The patch of the target that this binder covered is largely greasy, formed by strand and helix residues, with polar backbone exposed along its edges and several arginines supplying positive charge. The target is a bacterial type II toxin-antitoxin toxin of the PemK/MazF family, a family best known for toxins that cut RNA.

Target sequence: MIQPGEIYMADFGLAGPHPVIVVSREELNRGRYALVVVCTSARFAVRRKLSNCVAQCENILSLDQSQIDLVVGPIGRLDEESLRQVIKAIGYVIKSNCTPL

The binder is a nanobody, and its residues are numbered sequentially along the chain shown, not by an antibody scheme.

Starting binder sequence: QVQLVESGGGLVQAGDSLTLSCAASGRTSSIHAIGWFRQHPGKEREFVASIEWSDGERYYADSVKGRFTISRDDVKNMVYLQMNSLKPEDTAVYYCAALVLVFYGHYFALPFYWGQGTQVTVSS

Structure prediction before any mutation:
């Protein structure tokens, strides 16, 4: 079963396989879907000279676990502090995109 | 930026051993993991092995477990793939790849860097 912080290869059809980092809680991962962050090519990241760090935070997807290569299993894992910081950044992006109160 | 240079590929016979090397340079302090992928002709790249930079945890595809060993030298920023008991189906271009995790302000980036690849050919 997939765990938060684990890194897997995922199939995106024509876009090809990409590494994804699982950010959803274990409880939710027991279902059909998982929330992931898609790792992007460094060439793509370099082209974003503006402060478009949001592009990485925008790559948050609800992914059908059938697209995740569970046969290979995890290809890596974020340590606990890195995962916490990733989740904190996701939270910041989501709140920042809402209407201020 | 991270630059990756692979070496050690070549032509060998089935049952032989071969060691691939990957030299990382540039902004290596942000590297989270380095690994190896391979691409058979007309196929997509597939995962082979990886090693995490902080704790040295290793991951392997099932097709190579027990035959391949990944290791690192963090002083030299080198990663090695020792390939034993090679089979013709191991014939592929082998790519070193680095996953980088960078935090800046309230955001993060997860760039993935690729080397140019090194050919491994295993004849029967």
């Amino acid at each position: 079963m997939i765990q938060p912080g684990e890194i897997y290869m995922a199939d995106f059809g024509l876009a090809g396989p990409h590494p994804v980092i699982v950010v959803s809680r274990e409880e939710l991962n027991r279902g059909r879907y998982a929330l992931v962050v898609v790792c992007t090519s460094a060439r793509f990241a370099v082209r974003r000279k503006l402060s478009n760090c949001v592009a990485q935070c925008e790559n948050i997807l609800s992914l059908d676990q059938s697209q995740i290569d569970l046969v290979v299993g995890p290809i890596g894992r974020l340590d606990e502090e890195s995962l916490r910081q990733v989740i904190k950044a996701i939270g910041y992006v989501i709140k920042s995109n809402c209407t201020p109160l | 930026q991270v630059q990756l240079v692979e070496s050690g590929g070549g032509l060998v016979q089935a049952g032989d051993s071969l060691t691939l090397s990957c030299a990382a340079s540039g902004r290596t302090s942000s590297i989270h993991a380095i690994g190896w992928f391979r691409q058979h002709p007309g196929k997509e790249r597939e995962f082979v092995a990886s090693i995490e930079w902080s704790d040295g945890e290793r991951y392997y595809a099932d097709s190579v477990k027990g035959r391949f060993t990944i290791s690192r030298d963090d002083v030299k920023n080198m990663v090695y793939l020792q390939m034993n008991s090679l089979k013709p189906e191991d014939t592929a271009v082998y790519y070193c790849a680095a996953l980088v995790l960078v935090f800046y302000g309230h955001y993060f980036a997860l760039p993935f860097y690729w080397g140019q690849g090194t050919q491994v050919t295993v004849s029967s």

In the starting model, the binder's long CDR3 made most of the contacts. Its Phe108 sat among the target's Val37, Cys57, Val86, Ala89 and Ile90, while Leu110 and Phe112 lay along the target's Cys39 to Ala42 stretch. From CDR2, Ser50 and Tyr59 reached the target's Pro74 to Gly76. Structures and binding outcomes alike were calculated, and nothing was tested in the laboratory. Each step below was compared with the baseline, the best design up to that point.

Step 1 made the mutation A33L in CDR1. The result was a better predicted binder, and it became the new baseline. Ala33 had made no steady contact with the target, whereas Leu33 packed against the target's Ile75 and Gly76. The binder's His32 also switched its hydrogen bond from the backbone of Arg77 to Ser82, and Leu110 lost a backbone hydrogen bond to Gln56. The likely reason for the gain is that a larger greasy side chain covered greasy surface that alanine was too small to reach.

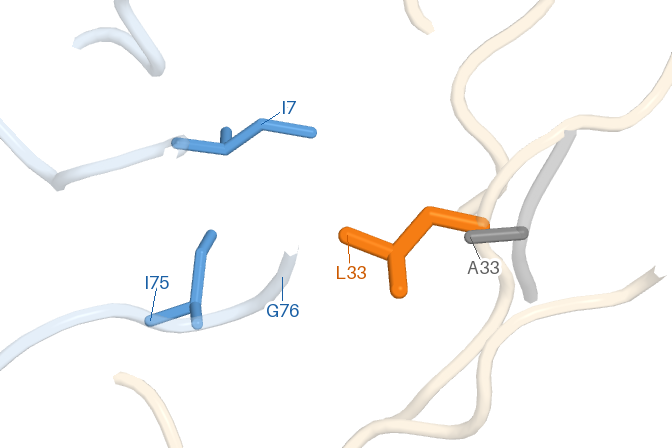
Close-up of A33L, with the old side chain in gray, the new one in orange and the target's Ile7, Ile75 and Gly76 in blue. Dashes in these pictures mark polar contacts in a single prediction; a bond that most other predictions lack is treated as absent in the text.

Step 2 tried Y107G in CDR3. This variant was predicted to bind about as well as the baseline, which stayed in place. Tyr107 had packed against the target's Val54, Tyr92 and Val93; glycine, with no side chain to offer, kept only glancing contact with the target around Cys53 to Ala55 and Ala89. Losing so much contact at no predicted cost suggests that Tyr107 had been adding little.

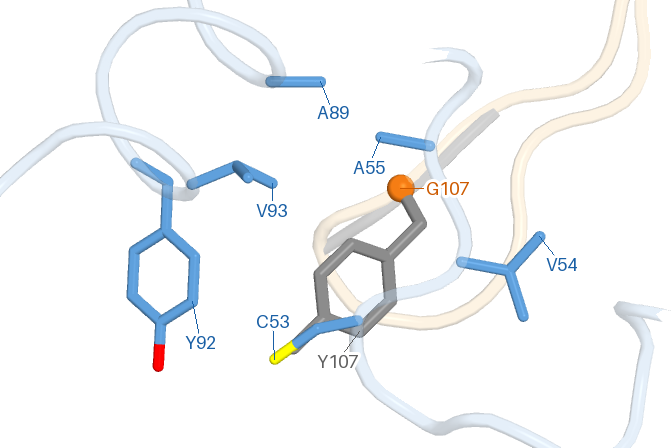
Close-up of Y107G beside the target's Cys53, Val54, Ala55, Ala89, Tyr92 and Val93.

Step 3 tried S50Y in CDR2. It was a far poorer predicted binder, and the baseline was kept. The side chain of Ser50 had made a hydrogen bond to the backbone of the target's Ile75. The model could not place the tyrosine variant with confidence, so no new contacts could be read. Since this was the only mutation, the drop belongs to it, and the probable cause is size: tyrosine is much bulkier than the serine that fitted there.

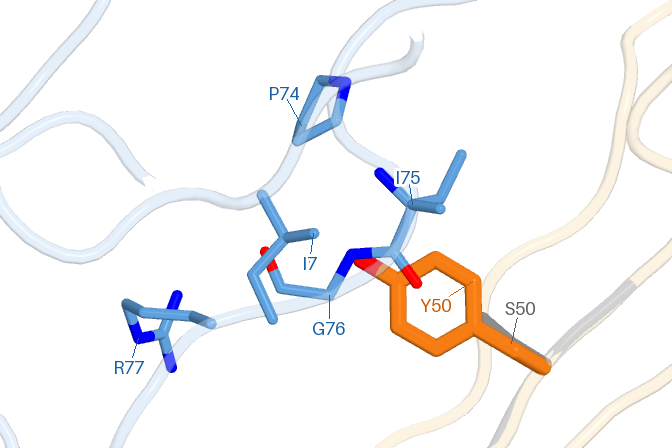
Close-up of S50Y, laid onto the earlier design's pose, near the target's Ile7, Pro74, Ile75, Gly76 and Arg77.

Step 4 combined L33F, F103V and Y107W. Together they gave a far poorer predicted binder, so the baseline did not change. Phe33 packed against the target's Ile7 and Ile75 but no longer against Gly76. Val103 merely brushed Gln85, where Phe103 had packed against both Gln85 and Val86. Trp107 moved to the target's Asn52, Cys53 and Gln56, and the binder's His106 gained a backbone hydrogen bond to Gln56. With three mutations at once, the contacts could not show which was to blame.

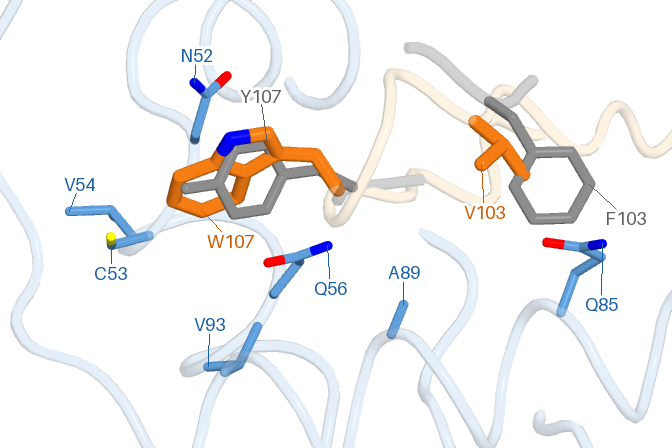
Close-up of Y107W and F103V near the target's Asn52, Cys53, Val54, Gln56, Gln85, Ala89 and Val93.

Step 5 combined L33S, L101F and Y113T. This too was a far poorer predicted binder and was set aside. In the baseline, Leu33 packed against the target's Ile75 and Gly76, Leu101 against Leu78, Ser82 and Val86, and Tyr113 against Ala42. The variant had no reliable modelled placement, so its contacts explain nothing directly. One plausible contribution is that serine, small and polar, gave up the greasy cover that Leu33 had provided.

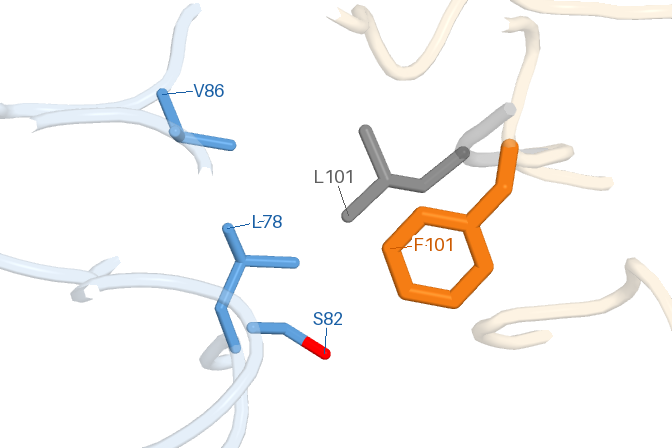
Close-up of L101F, laid onto the earlier design's pose, near the target's Leu78, Ser82 and Val86.

Step 6 combined T28I in CDR1 with L110V and P111D in CDR3. The trio made a better predicted binder and became the new baseline. Residue 28 had no steady target contact before or after. Val110 kept its packing on the target's Cys39 but lost Ile21, Val37 and a backbone hydrogen bond with Thr40. Pro111 had packed on Ala42 and Ala45; Asp111 instead formed a salt bridge with Arg47. That pairing of opposite charges may have helped, though the three mutations were not separated.

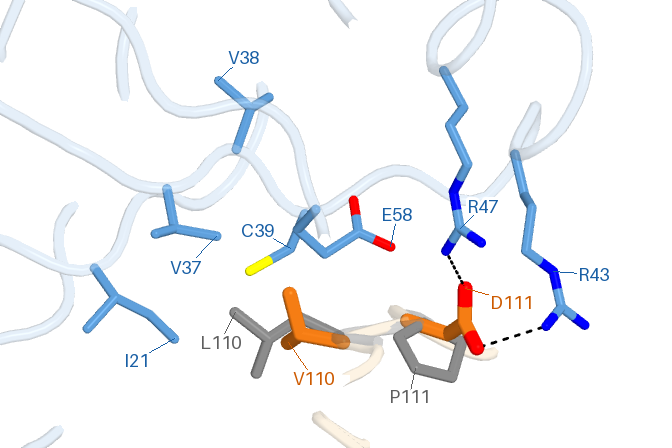
Close-up of L110V and P111D near the target's Ile21, Val37, Val38, Cys39, Arg43, Arg47 and Glu58.

Step 7 combined L33Y, Y107I and A109R. The outcome was a far poorer predicted binder, and the baseline stood. Tyr33 packed on the target's Ile7 but lost Ile75 and Gly76. Ile107 only grazed Ala89, and Arg109 found no steady contact. Nearby, the binder's Glu52 lost its hydrogen bond to the backbone of Arg77 and ended up close to Asp79, which carries the same negative charge. The bulkier, more polar tyrosine at position 33 may have suited this greasy spot less well, but the mutations were not tested apart.

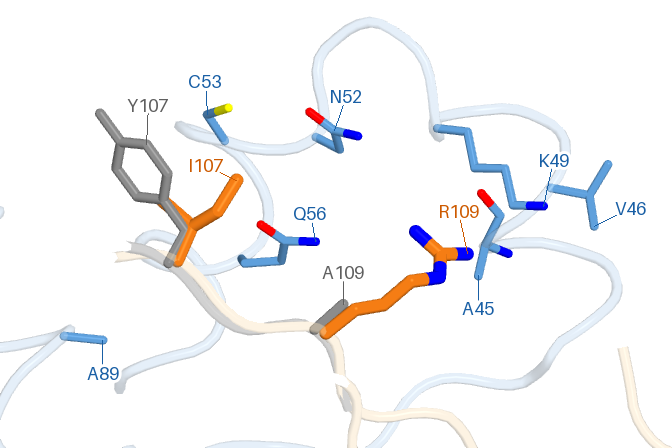
Close-up of Y107I and A109R near the target's Ala45, Val46, Lys49, Asn52, Cys53, Gln56 and Ala89.

Step 8 tried V110L alone, restoring the original residue. It was predicted to bind about as well as the baseline, which was retained. Leu110 regained packing on the target's Ile21 and Val37, kept Cys39, and made backbone hydrogen bonds to Thr40 and Gln56. Those additions brought no predicted benefit. Both residues are greasy, and the result suggests that either was adequate here.

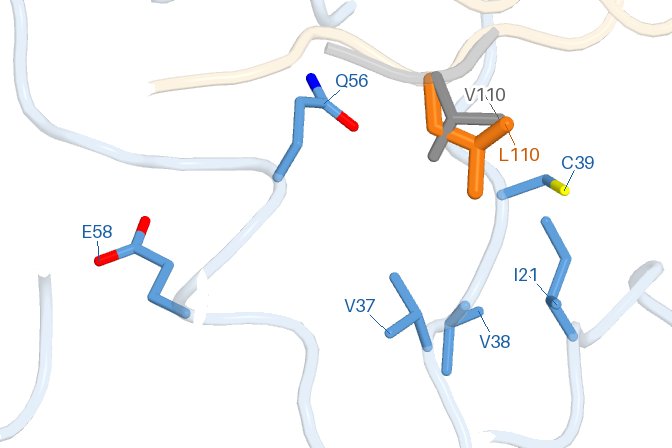
Close-up of V110L near the target's Ile21, Val37, Val38, Cys39, Gln56 and Glu58.

Step 9 combined F103I, Y104W and Y107R. The predicted binding was essentially unchanged, and the baseline stayed. Ile103 kept contact with the target's Gln85 but lost Ser82 and Val86. Residue 104 had no steady target contact in either form. Arg107 gave up Tyr107's packing on Cys57, Tyr92 and Val93 for passing contact with Asn52 and Ala89, while the binder's Val110 gained Ile21. As with glycine earlier, position 107 seemed able to lose its packing without a clear penalty.

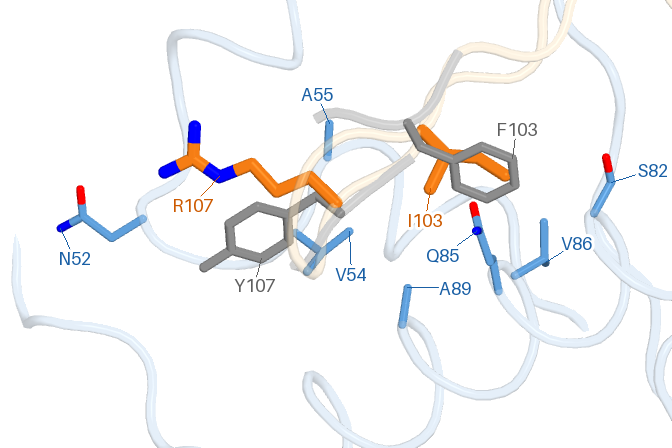
Close-up of Y107R and F103I near the target's Asn52, Val54, Ala55, Ser82, Gln85, Val86 and Ala89.

Step 10 combined S54R and Y59L in CDR2 with F103N in CDR3. It proved a far poorer predicted binder and was not carried forward. Ser54 had only skimmed the target's Asp79, but Tyr59 had packed on Pro74, Ile75 and Gly76, and Phe103 on Ser82, Gln85 and Val86. The variant could not be placed confidently. Polar asparagine was probably a weak substitute for phenylalanine on that mixed surface, though the separate effects remained unknown.

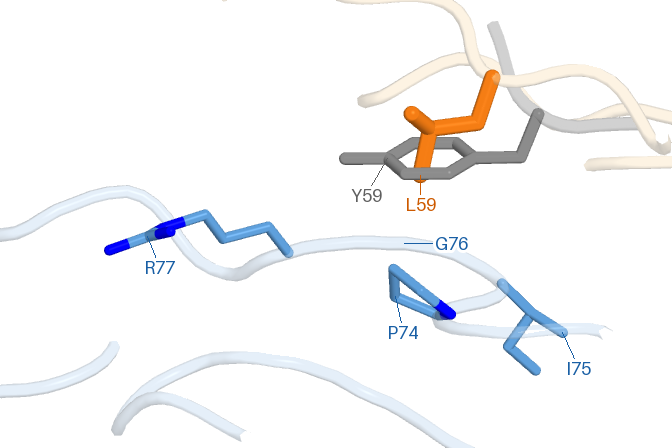
Close-up of Y59L near the target's Pro74, Ile75, Gly76 and Arg77.

Step 11 combined H32N in CDR1 with E52V and D55I in CDR2. This was a better predicted binder and became the new baseline. Asn32 and Val52 made looser contacts than His32 and Glu52, whose hydrogen bonds to Ser82 and to the backbone of Arg77 were lost. Ile55 lightly touched the target's Arg77 and Asp79. In exchange, the binder's Glu57 formed a salt bridge with Arg77 and Ser54 a hydrogen bond with Asp79. The new charge pairing with Arg77 may account for some of the gain, but no single mutation can claim it.

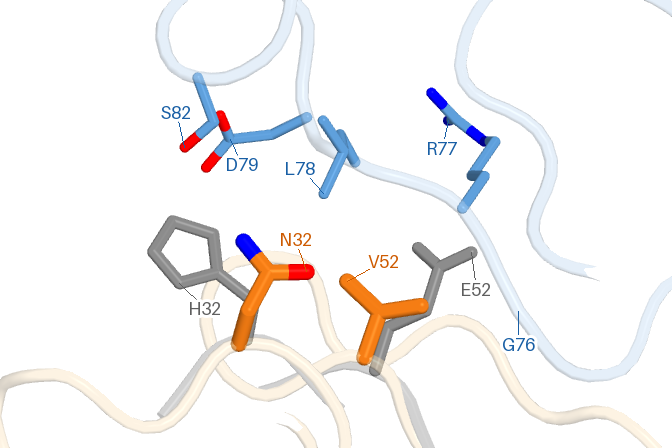
Close-up of H32N and E52V near the target's Gly76, Arg77, Leu78, Asp79 and Ser82.

Step 12 combined L101F, V110P and D111H. The variant was a far poorer predicted binder, leaving the baseline as it was. Phe101 kept the target's Leu78 and Val86 and added Ser82; Pro110 gained Ile21 and Val37 and kept a backbone hydrogen bond with Thr40. His111 packed on Thr40 and Ala45, but lost Asp111's hydrogen bond to Thr40 and its salt bridge, by then with Arg48. Elsewhere Leu99 lost Ile7 and Phe103 lost Ser82 and Val86. These losses fit the decline without revealing which mutation caused it.

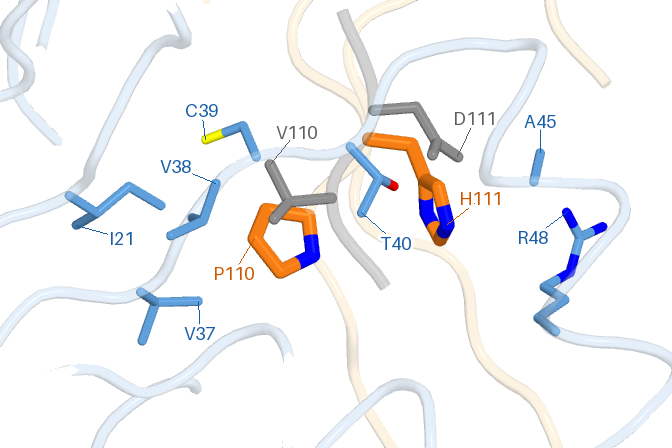
Close-up of V110P and D111H near the target's Ile21, Val37, Val38, Cys39, Thr40, Ala45 and Arg48.

Step 13 combined Y107W, D111P and Y113I. It was predicted to bind about as well as the baseline, which remained. Trp107 packed on the target's Val54, Gln56 and Val93. Pro111 lost the salt bridge with Arg48 and the hydrogen bond to Thr40, packing on Phe44 instead, and Ile113 lost Tyr113's contact with Ala42. The binder's Asn32 gained a hydrogen bond to Ser82. Gains and losses apparently balanced, which cautions against giving the Asp111 salt bridge too much credit.

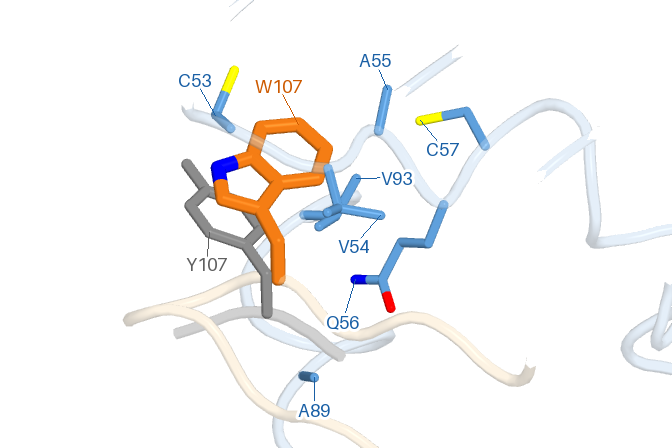
Close-up of Y107W near the target's Cys53, Val54, Ala55, Gln56, Cys57, Ala89 and Val93.

Step 14 tried R58T in CDR2. No real change in predicted binding followed, and the baseline was kept. Neither Arg58 nor Thr58 made steady contact with the target. Swapping a charged side chain for a small neutral one probably mattered little because the position lay off the interface.

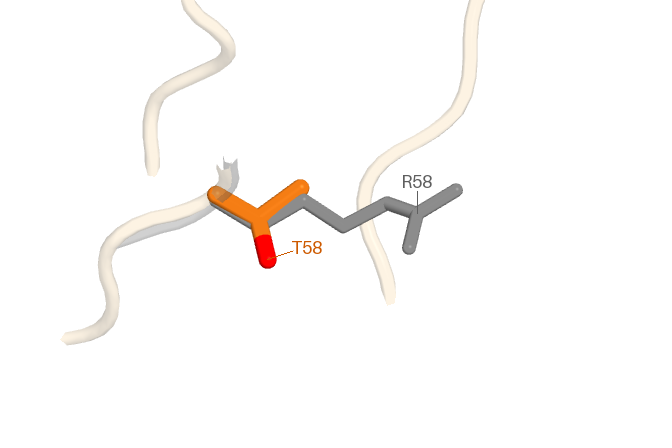
Close-up of R58T, with no target residue close enough to be drawn.

Step 15 tried S29F in CDR1. Predicted binding again matched the baseline, which did not move. Ser29 had no steady contact with the target, and Phe29 gained none. A large aromatic side chain can add greasy contact only where it reaches the partner, and here it did not.

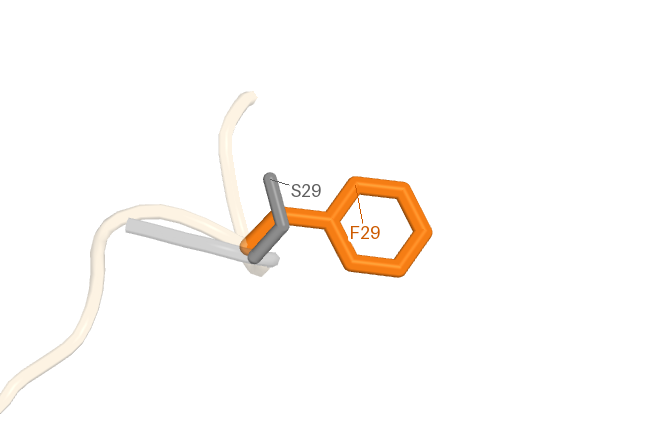
Close-up of S29F, with no target residue close enough to be drawn.

Step 16 combined L33F, Y59I and D111I. It was a poorer predicted binder, and the baseline held. Phe33 kept all of Leu33's contacts, with the target's Ile7, Ile75 and Gly76. Ile59 lost Pro74, while Ile111 exchanged the polar contacts with Thr40 and Arg48 for packing on Ala42 and Ala45. D111P had already lost those polar contacts without a clear penalty, so the smaller side chain at position 59 is at least as plausible a cause.

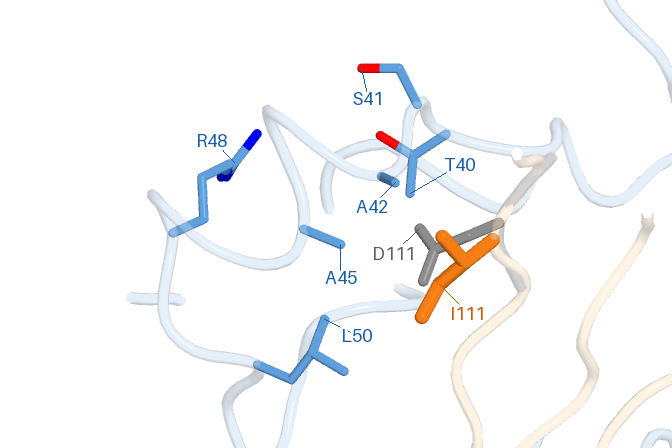
Close-up of D111I near the target's Thr40, Ser41, Ala42, Ala45, Arg48 and Leu50.

Step 17 combined L33I, L99M and F112Q. The set made a poorer predicted binder and was dropped. Ile33 kept the target's Ile7 and Gly76 but exchanged Ile75 for Arg77; Met99 kept Ile7 and Cys39 and added Ile21. Gln112 retained backbone hydrogen bonding along the Thr40 stretch but lost Phe112's packing on Pro19. Replacing a greasy aromatic with a polar side chain there may have hurt, though the other two mutations could have contributed.

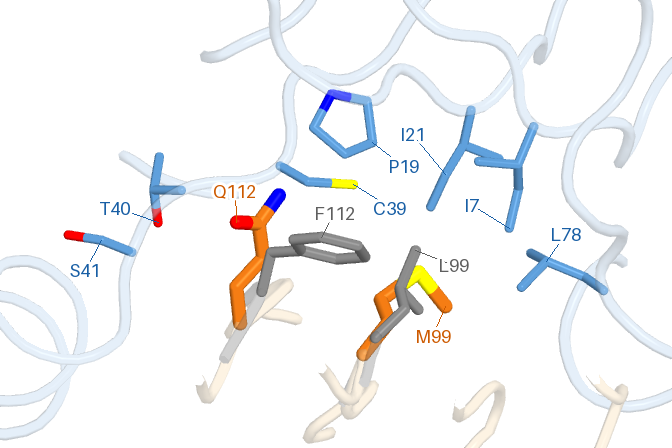
Close-up of F112Q and L99M near the target's Ile7, Pro19, Ile21, Cys39, Thr40, Ser41 and Leu78.

Step 18 combined Y59T, F103Y and A109I. This was a poorer predicted binder, and the baseline was unchanged. Thr59 kept only the target's Ile75, losing Pro74 and Gly76. Tyr103 gained a hydrogen bond to the backbone of Ser82 but lost Val86, and Ile109 touched the target as lightly as Ala109 had. Threonine's smaller size probably left part of the surface uncovered, although the mutations were not separated.

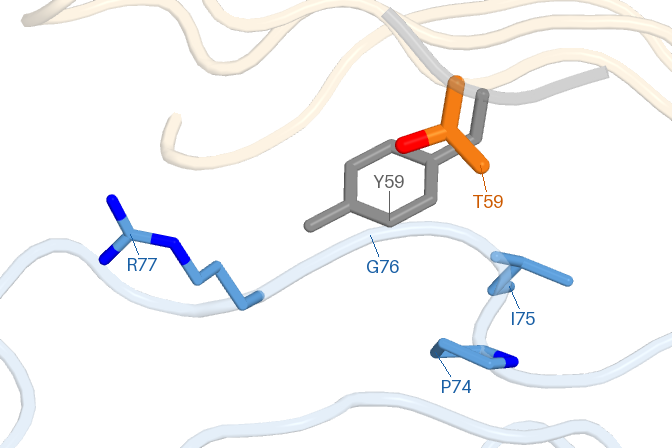
Close-up of Y59T near the target's Pro74, Ile75, Gly76 and Arg77.

The best design overall was the one from step 11, a far better predicted binder than the starting design, with a modelled interface of moderate confidence.

Final binder sequence: QVQLVESGGGLVQAGDSLTLSCAASGRISSINLIGWFRQHPGKEREFVASIVWSIGERYYADSVKGRFTISRDDVKNMVYLQMNSLKPEDTAVYYCAALVLVFYGHYFAVDFYWGQGTQVTVSS

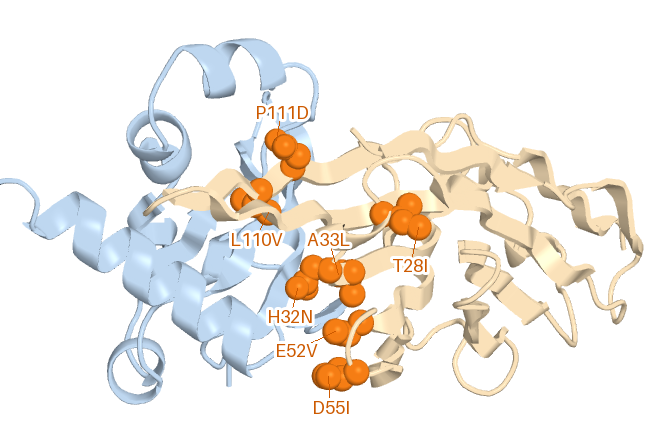
The whole final complex, with the target in pale blue, the binder in pale orange and the side chains that differ from the start as orange spheres.

For this target, the predictions favored a greasy side chain at binder position 33, over the target's Ile7, Ile75 and Gly76. Leucine was the best residue tried; serine, tyrosine, phenylalanine and isoleucine all appeared in poorer designs, though always with other mutations. Position 50 favored a small serine bonded to the backbone of Ile75, and tyrosine there was the clearest single mutation to avoid. Tyrosine at 59 looked worth keeping, since every set that replaced it did worse. In CDR3, Phe108 filled the greasy pocket around Val86 and Ala89 and was never varied, so its importance remained untested. Phenylalanine at 112 also looked sensible against Pro19.

Acidic side chains suited the target's arginines: Glu57 paired with Arg77, and Asp111 with Arg48, although losing the latter pairing was sometimes tolerated. Position 110 accepted valine or leucine equally, and 107 accepted even glycine. Positions 29 and 58 offered little to gain, as they did not reach the target.